Biochemist: The target is the self-protective colicin-like immunity protein from Sporolactobacillaceae: MAQMFDDHTLDYLMESLSNWIDDDVKAVSLYRQLVAGHYPDEKAFVESLSEEEQLYLNGILTKEMDYAKTGQDDVRLTQLNEVYERLF

The starting antibody Fv, numbered sequentially along each chain, is: VH: QVQLVQSGAEVKKPGSSVKVSCKASGGTFSDSVIHWVRQAPGQGLEWMGIIGIKYGDIYYNQRFKGRVTITADESTSTAYMELSSLRSEDTAVYYCARSEGEKSIRGPLAVWGQGTLVTVSS VL: DIVMTQTPLSLSVTPGQPASISCRSSQSLLFGNGKTYLHWYLQKPGQSPQLLIYEVSNRASGVPDRFSGSGSGTDFTLKISRVEAEDVGVYYCMQGRKGPLTFGQGTKLEIK

A model of the two together, with the target as the first chain:
Amino acid sequence: MAQMFDDHTLDYLMESLSNWIDDDVKAVSLYRQLVAGHYPDEKAFVESLSEEEQLYLNGILTKEMDYAKTGQDDVRLTQLNEVYERLF
Amino acid sequence: QVQLVQSGAEVKKPGSSVKVSCKASGGTFSDSVIHWVRQAPGQGLEWMGIIGIKYGDIYYNQRFKGRVTITADESTSTAYMELSSLRSEDTAVYYCARSEGEKSIRGPLAVWGQGTLVTVSS
Amino acid sequence: DIVMTQTPLSLSVTPGQPASISCRSSQSLLFGNGKTYLHWYLQKPGQSPQLLIYEVSNRASGVPDRFSGSGSGTDFTLKISRVEAEDVGVYYCMQGRKGPLTFGQGTKLEIK
């Protein structure tokens, strides 16, 4: 029973980022910020990011949302879209 | 004194591709974001996409999905935009642009290249 | 996409008189860092666009103080206190809040 955030959207984001941390130091950096920052929602997280981080995360979410769409995971797609809509 | 100098005008056939270059001088290229904007004759400005130079992260305007490729070569301080499967409606002046300082994915676009006319005709 | 709507699309002004251009966005341009990402450009005949005003109200380097910007949220205005012959061209607003970045349709300013 480990709900790390008040907003389940950030749990989906954290899971998505975890798919990239073995391959990319930028993903590690974002993942660590998300876990450590105790953000109340996706708006707060996105607004804490630098422009470079926002652009990078936009690229990650595009791929992860395509994955969710292909897998017909409508809940995951909807949750990730909440973050995507607040990005660049 | 950041300056952006673009490659020269091109005349292309429908179905072909064009690659426009944008060479930066002055300021720091590695910490910049290069935007691409086009303008068809007598029409307004249309934003095409960006590349963040330091890490190569890119955002494309979905209107150009699958047809535009934006790249950069940090060693030559040059950004490139390639548009494929050209149509007559792609006839336009293509601009590169950036902020005056570091990165600015959100603008303002303080520095503009001189523009590159691409004419697509049969 | 955020739609940017400029009014009027054409403006004819007697030299020395004021001019005002409106720009409205379909969504708020305020970002969480406190900045409002609305910029104004002038494209003089035969030239590349040039930055006039950034982030609503800040004049770019070299821009005369007869140009001013104001507004918030979704409603923005560019004013020229006294129009001069060199002000002829097309004025564009642009939003930087959300990709794809979008421009207004342009307002052509002429001297009558």
């Amino acid at each position: 029973m480990a709900q790390m955030f008040d907003d389940h959207t950030l749990d989906y984001l954290m899971e998505s980022l975890s798919n990239w941390i073995d391959d990319d130091v930028k993903a590690v950096s974002l993942y660590r910020q998300l876990v450590a920052g105790h953000y109340p929602d996706e708006k707060a997280f996105v607004e804490s990011l630098s422009e470079e981080e926002q652009l990078y995360l936009n690229g990650i979410l595009t791929k992860e949302m395509d994955y969710a769409k292909t897998g017909q995971d409508d809940v995951r797609l909807t949750q990730l879209n909440e973050v995507y809509e607040r990005l660049f | 004194q950041v300056q952006l100098v673009q490659s020269g005008a091109e005349v292309k056939k429908p179905g072909s591709s064009v690659k426009v270059s944008c060479k930066a001088s002055g300021g720091t290229f590695s910490d910049s974001v290069i935007h691409w904007v086009r303008q068809a004759p007598g029409q307004g400005l249309e934003w095409m996409g960006i590349i963040g130079i330091k890490y190569g992260d890119i955002y494309y305007n979905q209107r150009f999905k699958g047809r535009v490729t934006i790249t950069a070569d940090e060693s030559t301080s040059t950004a490139y935009m390639e548009l494929s499967s050209l149509r007559s409606e792609d006839t336009a002046v293509y601009y590169c642009a950036r902020s005056e300082g570091e990165k600015s994915i959100r603008g303002p676009l303080a520095v503009w290249g001189q523009g590159t006319l691409v004419t697509v005709s049969s | 996409d955020i739609v940017m709507t400029q009014t009027p699309l054409s403006l004819s002004v007697t030299p020395g008189q004021p001019a005002s251009i409106s720009c409205r966005s379909s969504q708020s341009l305020l970002f969480g860092n406190g900045k409002t990402y609305l910029h104004w450009y002038l494209q003089k005949p035969g030239q590349s666009p040039q930055l006039l005003i950034y982030e609503v109200s800040n004049r770019a380097s070299g821009v005369p103080d007869r140009f001013s910007g104001s507004g918030s949220g979704t409603d923005f205005t560019l004013k020229i206190s006294r129009v001069e012959a060199e002000d002829v061209g097309v004025y564009y607003c642009m939003q930087g809040r959300k990709g794809p970045l979008t421009f207004g349709q342009g307002t052509k300013l002429e001297i009558k």

Structural biologist: All structures and binding outcomes here come from computed models of the complex, not from measurements.

Biochemist: What does heavy-chain Y55F + I105R + light-chain A60H do?

Structural biologist: It ranks far lower than the start, with no reliable binding pose. Heavy-chain Y55 originally rests against target K26 and E52, and I105 against target E51 and F88; light-chain A60 makes no lasting contact. Arginine may suit the isoleucine's spot poorly, but the mutations cannot be separated.

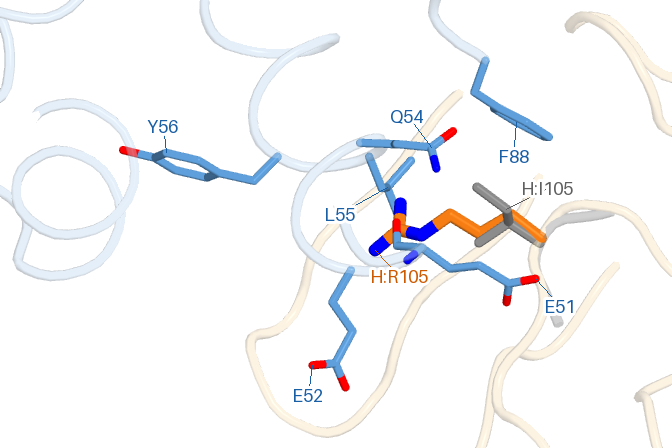
Heavy-chain I105R near target E51 and F88, with the old side chain gray, the new one orange and target residues blue. These views use one predicted model apiece and draw its polar contacts as dashes; only those that persist from model to model count as bonds in the text.

Biochemist: And heavy-chain Y55S + S104T + light-chain F31Y?

Structural biologist: That ranks higher and becomes the working design. Light-chain Y31 trades packing for hydrogen bonds to target Q54 and the R86 backbone, so its hydroxyl plausibly helps. Heavy-chain T104 keeps the backbone bond to target E51, while S55 only grazes target K26.

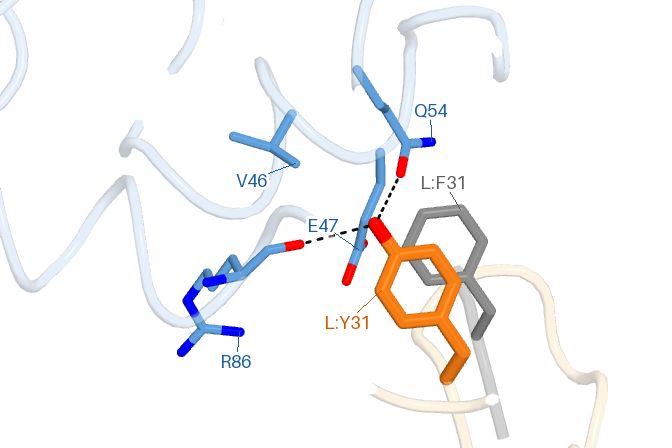
Light-chain F31Y with target E47, Q54 and R86.

Biochemist: How about heavy-chain I50Y + R106K?

Structural biologist: The calculation strongly disfavors it and cannot place the antibody reliably. Both original residues touch target F88; I50 also meets target L55, and R106 hydrogen-bonds to target Q54. Tyrosine may crowd the site, or lysine may lack arginine's reach.

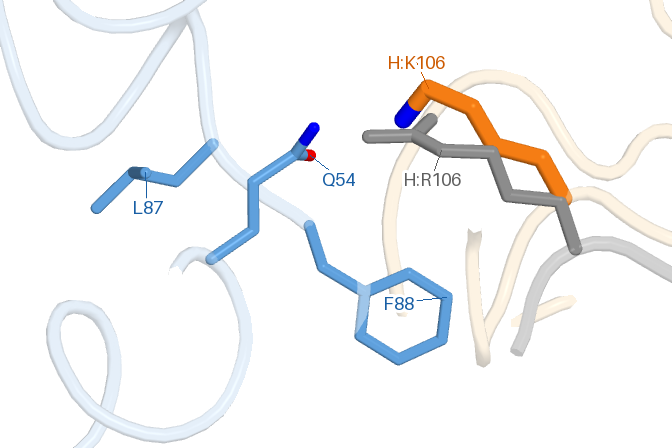
Heavy-chain R106K beside target Q54, L87 and F88.

Biochemist: Light-chain Y31F + G99L?

Structural biologist: It is predicted to bind much worse, and its pose is uncertain. Y31F removes the hydroxyl from a residue bonded to target Q54 and R86, while leucine adds bulk where glycine just brushes target F88.

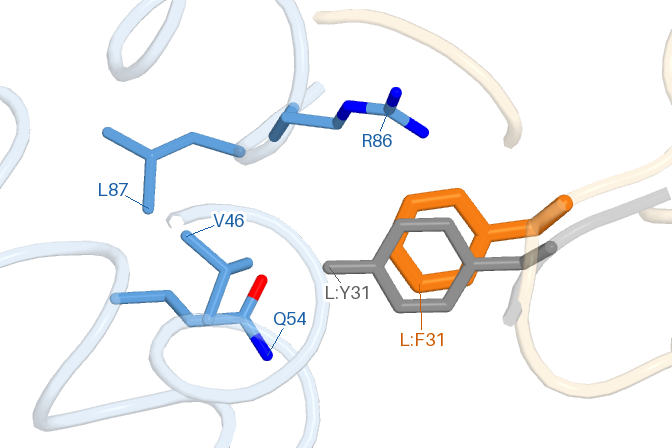
Light-chain Y31F near target Q54 and R86.

Biochemist: What happens with heavy-chain D57H + I105Y?

Structural biologist: It ranks lower. Both new side chains hydrogen-bond to target E52, but D57's salt bridge to target K26 gives way to a hydrogen bond. Heavy-chain W47, I50 and Y59 also lose packing against target F88, L55 and N58 respectively, which may outweigh the gains.

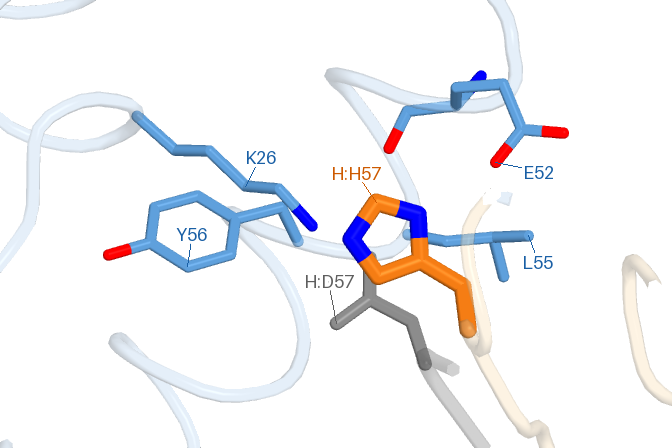
Heavy-chain D57H among target K26, E52, L55 and Y56.

Biochemist: And heavy-chain T104K + light-chain Y31F + K98Y?

Structural biologist: This variant ranks far lower, without a trustworthy pose. The light chain gives up both the Y31 hydroxyl and K98, which bonds to the target backbone at Y84 and F88. Heavy-chain T104 holds target E51 through its backbone, so lysine's effect there is unclear.

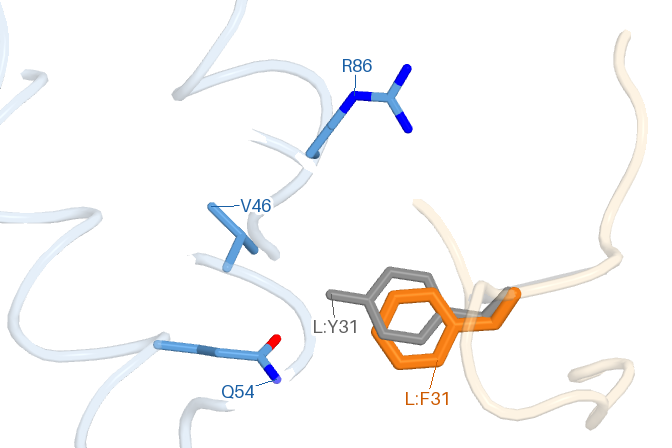
Light-chain Y31F beside target V46, Q54 and R86.

Biochemist: What about heavy-chain I50T + light-chain G32A + K98Q?

Structural biologist: Predicted binding is much worse, and no clear arrangement emerges. Threonine offers less nonpolar surface to target L55 and F88, alanine adds a methyl near target E47, and glutamine removes a positive charge beside the target's C-terminal F88. Any of these could matter.

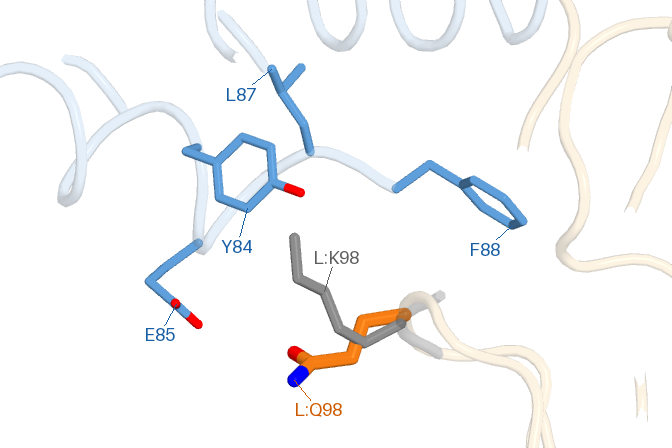
Light-chain K98Q with target Y84, E85 and F88.

Biochemist: Heavy-chain I105M + light-chain G99W?

Structural biologist: It is heavily disfavored, with no dependable pose. Both original residues lie by target F88, where a flexible methionine or a bulky tryptophan could spoil the fit.

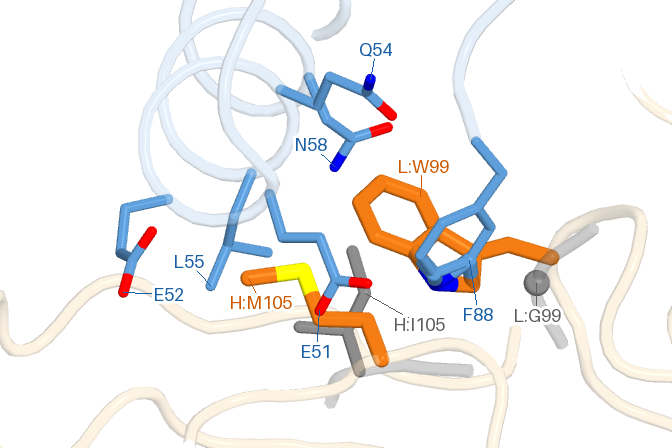
Heavy-chain I105M + light-chain G99W around target E51, L55 and F88.

Biochemist: How does heavy-chain D57S + light-chain G99A fare?

Structural biologist: It is predicted to bind better, and both mutations carry forward. Light-chain A99 now packs against target F88, suggesting room for a methyl group. Heavy-chain S57 loses the salt bridge to target K26 but stays against L55 and Y56. Heavy-chain S55 and Y59 gain hydrogen bonds to target E52 and Y84 respectively.

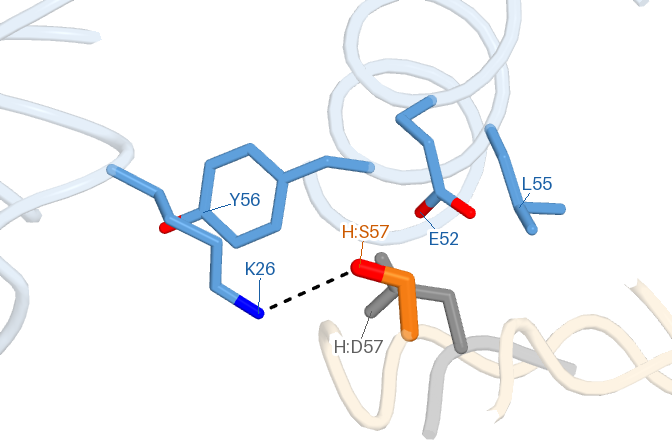
Heavy-chain D57S near target K26, L55 and Y56.

Biochemist: And heavy-chain S55Y + I58T?

Structural biologist: That ranks far higher and becomes the working design. The pose shifts, and the restored tyrosine spreads across target K26, E52, L55 and Y56, hydrogen-bonding to E52 as serine does. Where I58 only skims target L55, T58 bonds through its backbone to target N58. Heavy-chain K54 gains a salt bridge to target E52. Since an earlier variant ranks higher while dropping Y55, the ring's value probably depends on its neighbors.

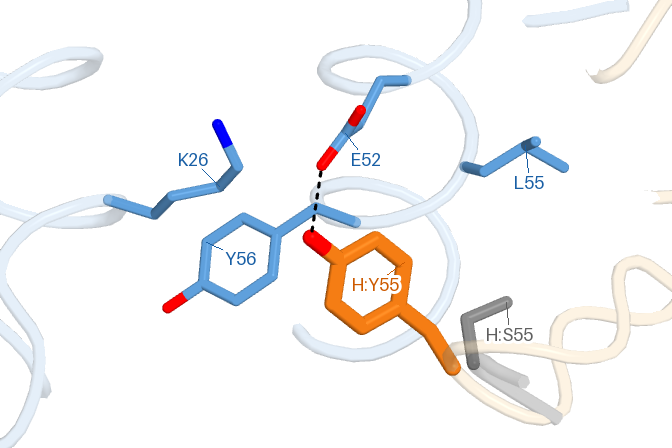
Heavy-chain S55Y with target K26, E52, L55 and Y56.

Biochemist: What of heavy-chain S57N + I105R + light-chain K98F?

Structural biologist: The calculation strongly disfavors it and leaves the pose unresolved. Heavy-chain S57 bonds to the target's L55 backbone, and I105 lies against target E51, L55 and F88, a largely nonpolar spot that may resist arginine. Light-chain K98 hardly reaches the target in the working design.

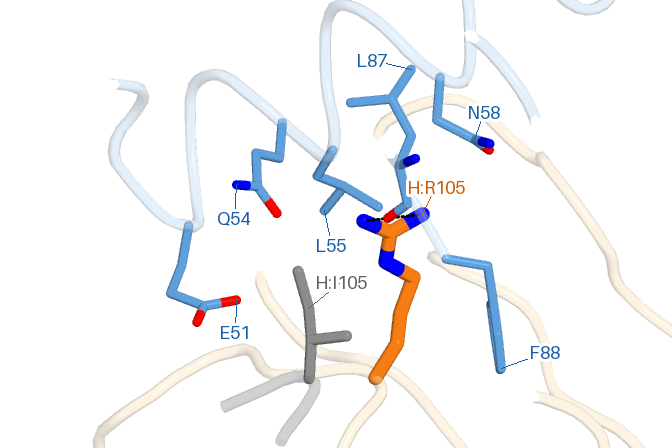
Heavy-chain I105R among target E51, L55 and F88.

Biochemist: Heavy-chain T58S + light-chain Y31F?

Structural biologist: It ranks far lower. Heavy-chain S58 keeps its backbone bond to target N58, but light-chain F31 loses the hydrogen bond to target Q54, and heavy-chain T104 loses its backbone bond to target E51. The missing hydroxyl is a likely contributor, though it is not isolated.

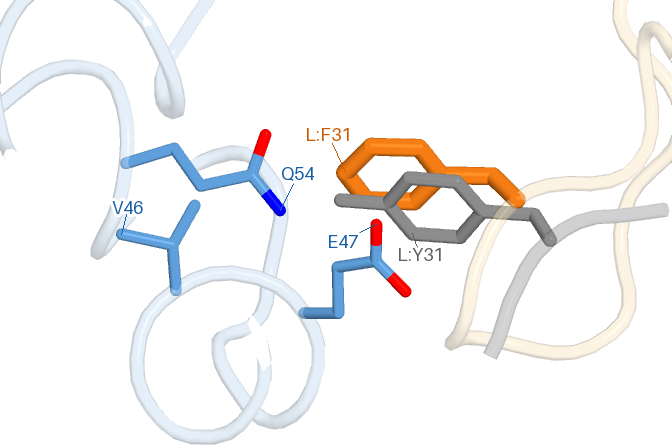
Light-chain Y31F near target V46, E47 and Q54.

Biochemist: And heavy-chain I105K + R106Y + light-chain A99V?

Structural biologist: Much worse binding is predicted, with no settled pose. Heavy-chain R106 forms a salt bridge with target E51 and bonds to Q54 and the L87 backbone, a network tyrosine is unlikely to reproduce. Lysine brings charge toward target L55 and F88, and valine may crowd F88.

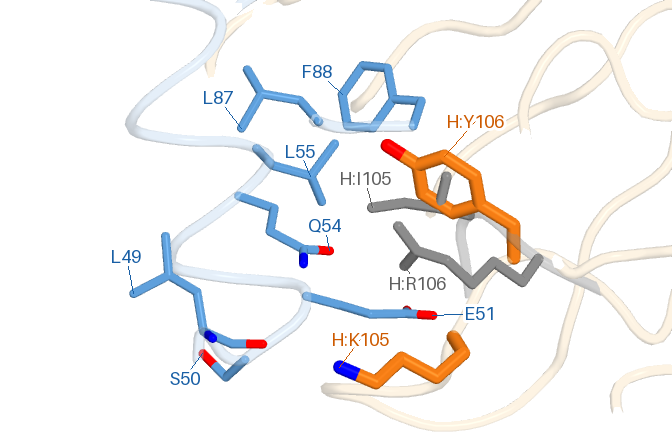
Heavy-chain I105K + R106Y with target E51, Q54, L87 and F88.

Biochemist: What does heavy-chain G52F + I105Y + R106H give?

Structural biologist: A far lower rank, and no credible complex. Large rings replace glycine and isoleucine beside target L55, possibly overfilling the space. Histidine, shorter and mostly neutral, probably cannot maintain arginine's salt bridge to target E51.

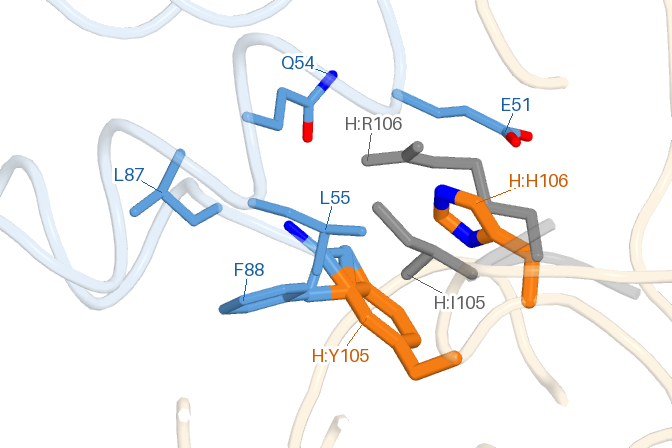
Heavy-chain I105Y + R106H near target E51, L55 and F88.

Biochemist: How about heavy-chain Y59L + T104N?

Structural biologist: It is strongly disfavored. Y59 lies against target Y84, E85 and F88 and hydrogen-bonds to E85; leucine reaches only target L55 and F88. N104 keeps the backbone bond to target E51 but loses threonine's side-chain bond. The pose shifts, and heavy-chain K54 and Y55 lose their bonds to target E52.

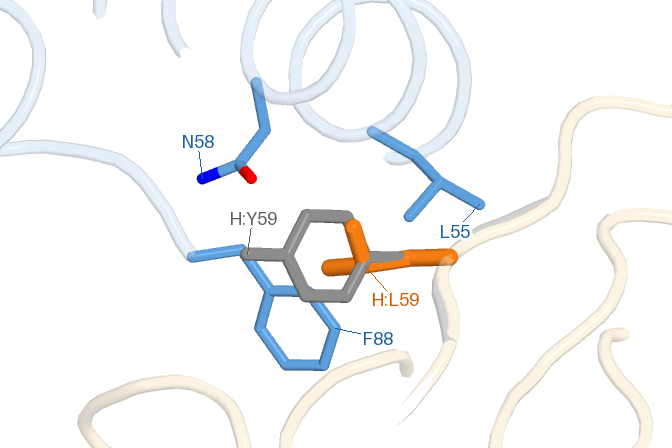
Heavy-chain Y59L beside target L55, N58 and F88.

Biochemist: Heavy-chain T58Q + Y59W?

Structural biologist: This one is predicted to bind worse. Q58 loses the backbone bond to target N58, and W59 settles against target L55 and N58 instead of Y84, E85 and F88. Gains elsewhere, including a salt bridge from heavy-chain K103 to target E52, apparently do not compensate.

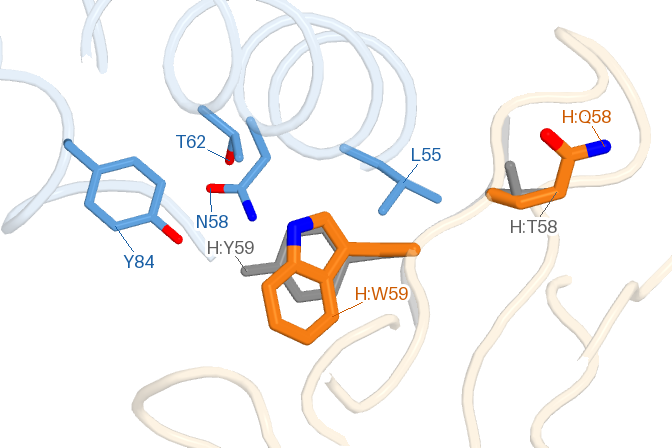
Heavy-chain T58Q + Y59W with target L55, N58 and Y84.

Biochemist: And heavy-chain T104N + I105T?

Structural biologist: It ranks far lower and cannot be positioned with confidence. Asparagine may miss T104's side-chain bond to target E51, while threonine at 105 offers target L55 and F88 less hydrophobic surface.

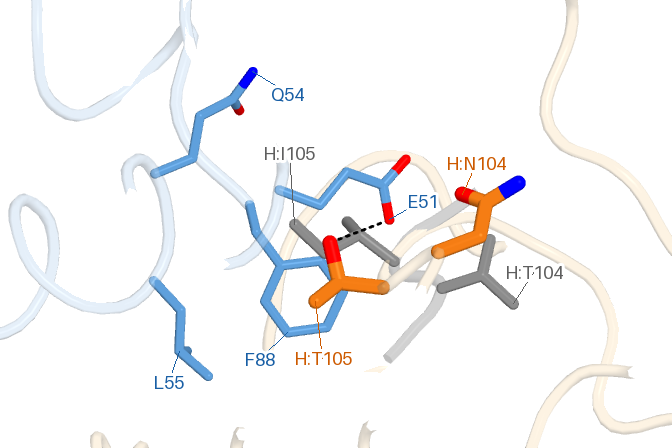
Heavy-chain T104N + I105T near target E51, L55 and F88.

Biochemist: What about heavy-chain T104L + I105Y?

Structural biologist: The calculation disfavors it sharply, again with an uncertain pose. Leucine has no hydroxyl for target E51, and tyrosine may fit less well than isoleucine against target L55 and F88.

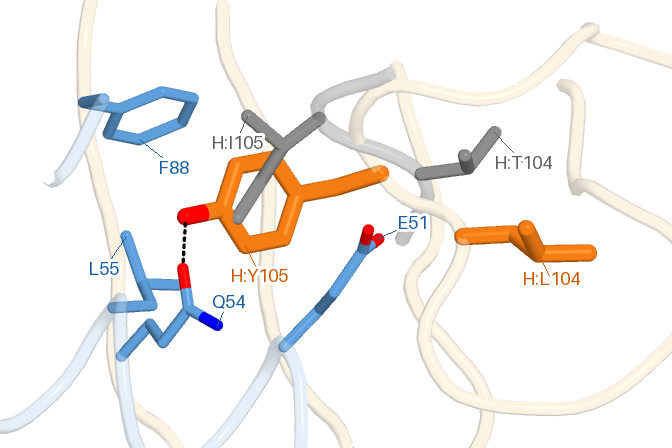
Heavy-chain T104L + I105Y beside target E51, L55 and F88.

Biochemist: Which design ranks highest overall?

Structural biologist: The one carrying heavy-chain D57S + I58T + S104T + light-chain F31Y + G99A. It ranks far above the start and has a confidently predicted interface: VH: QVQLVQSGAEVKKPGSSVKVSCKASGGTFSDSVIHWVRQAPGQGLEWMGIIGIKYGSTYYNQRFKGRVTITADESTSTAYMELSSLRSEDTAVYYCARSEGEKTIRGPLAVWGQGTLVTVSS VL: DIVMTQTPLSLSVTPGQPASISCRSSQSLLYGNGKTYLHWYLQKPGQSPQLLIYEVSNRASGVPDRFSGSGSGTDFTLKISRVEAEDVGVYYCMQGRKAPLTFGQGTKLEIK

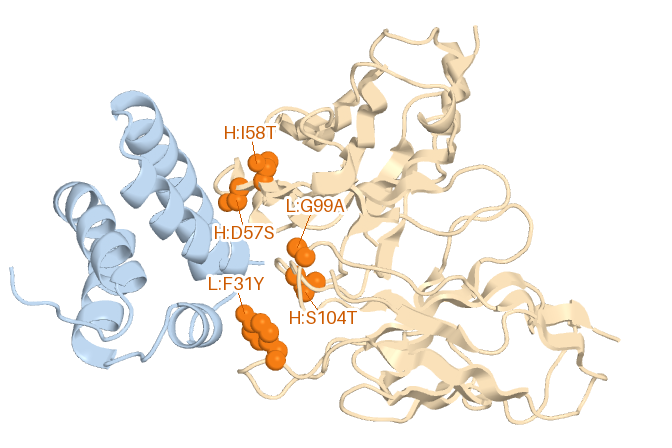
The final complex, with the target pale blue, the antibody pale orange and side chains that differ from the start as orange spheres.

Biochemist: So what does this target want from a binder?

Structural biologist: The predictions favor snug nonpolar packing on target L55 and F88, ringed by polar bonds. Heavy-chain V33, I50 and I105 and a small light-chain A99 supply that packing. Heavy-chain Y55 and Y59 add aromatic surface and hydrogen bonds to target E52 and E85, with small polar S57 and T58 between them.

The acidic patch is best met by positive charges and hydroxyls: heavy-chain K54 for target E52, heavy-chain T104 and R106 for target E51, and light-chain R97 for target E47. Light-chain Y31 and heavy-chain R106 both bond to target Q54.

The predictions disfavor variants that remove the light-chain Y31 hydroxyl, go larger than alanine at light-chain 99, or replace heavy-chain I50, Y59, T104, I105 or R106. Every variant combines mutations, so these preferences for individual positions remain inferences.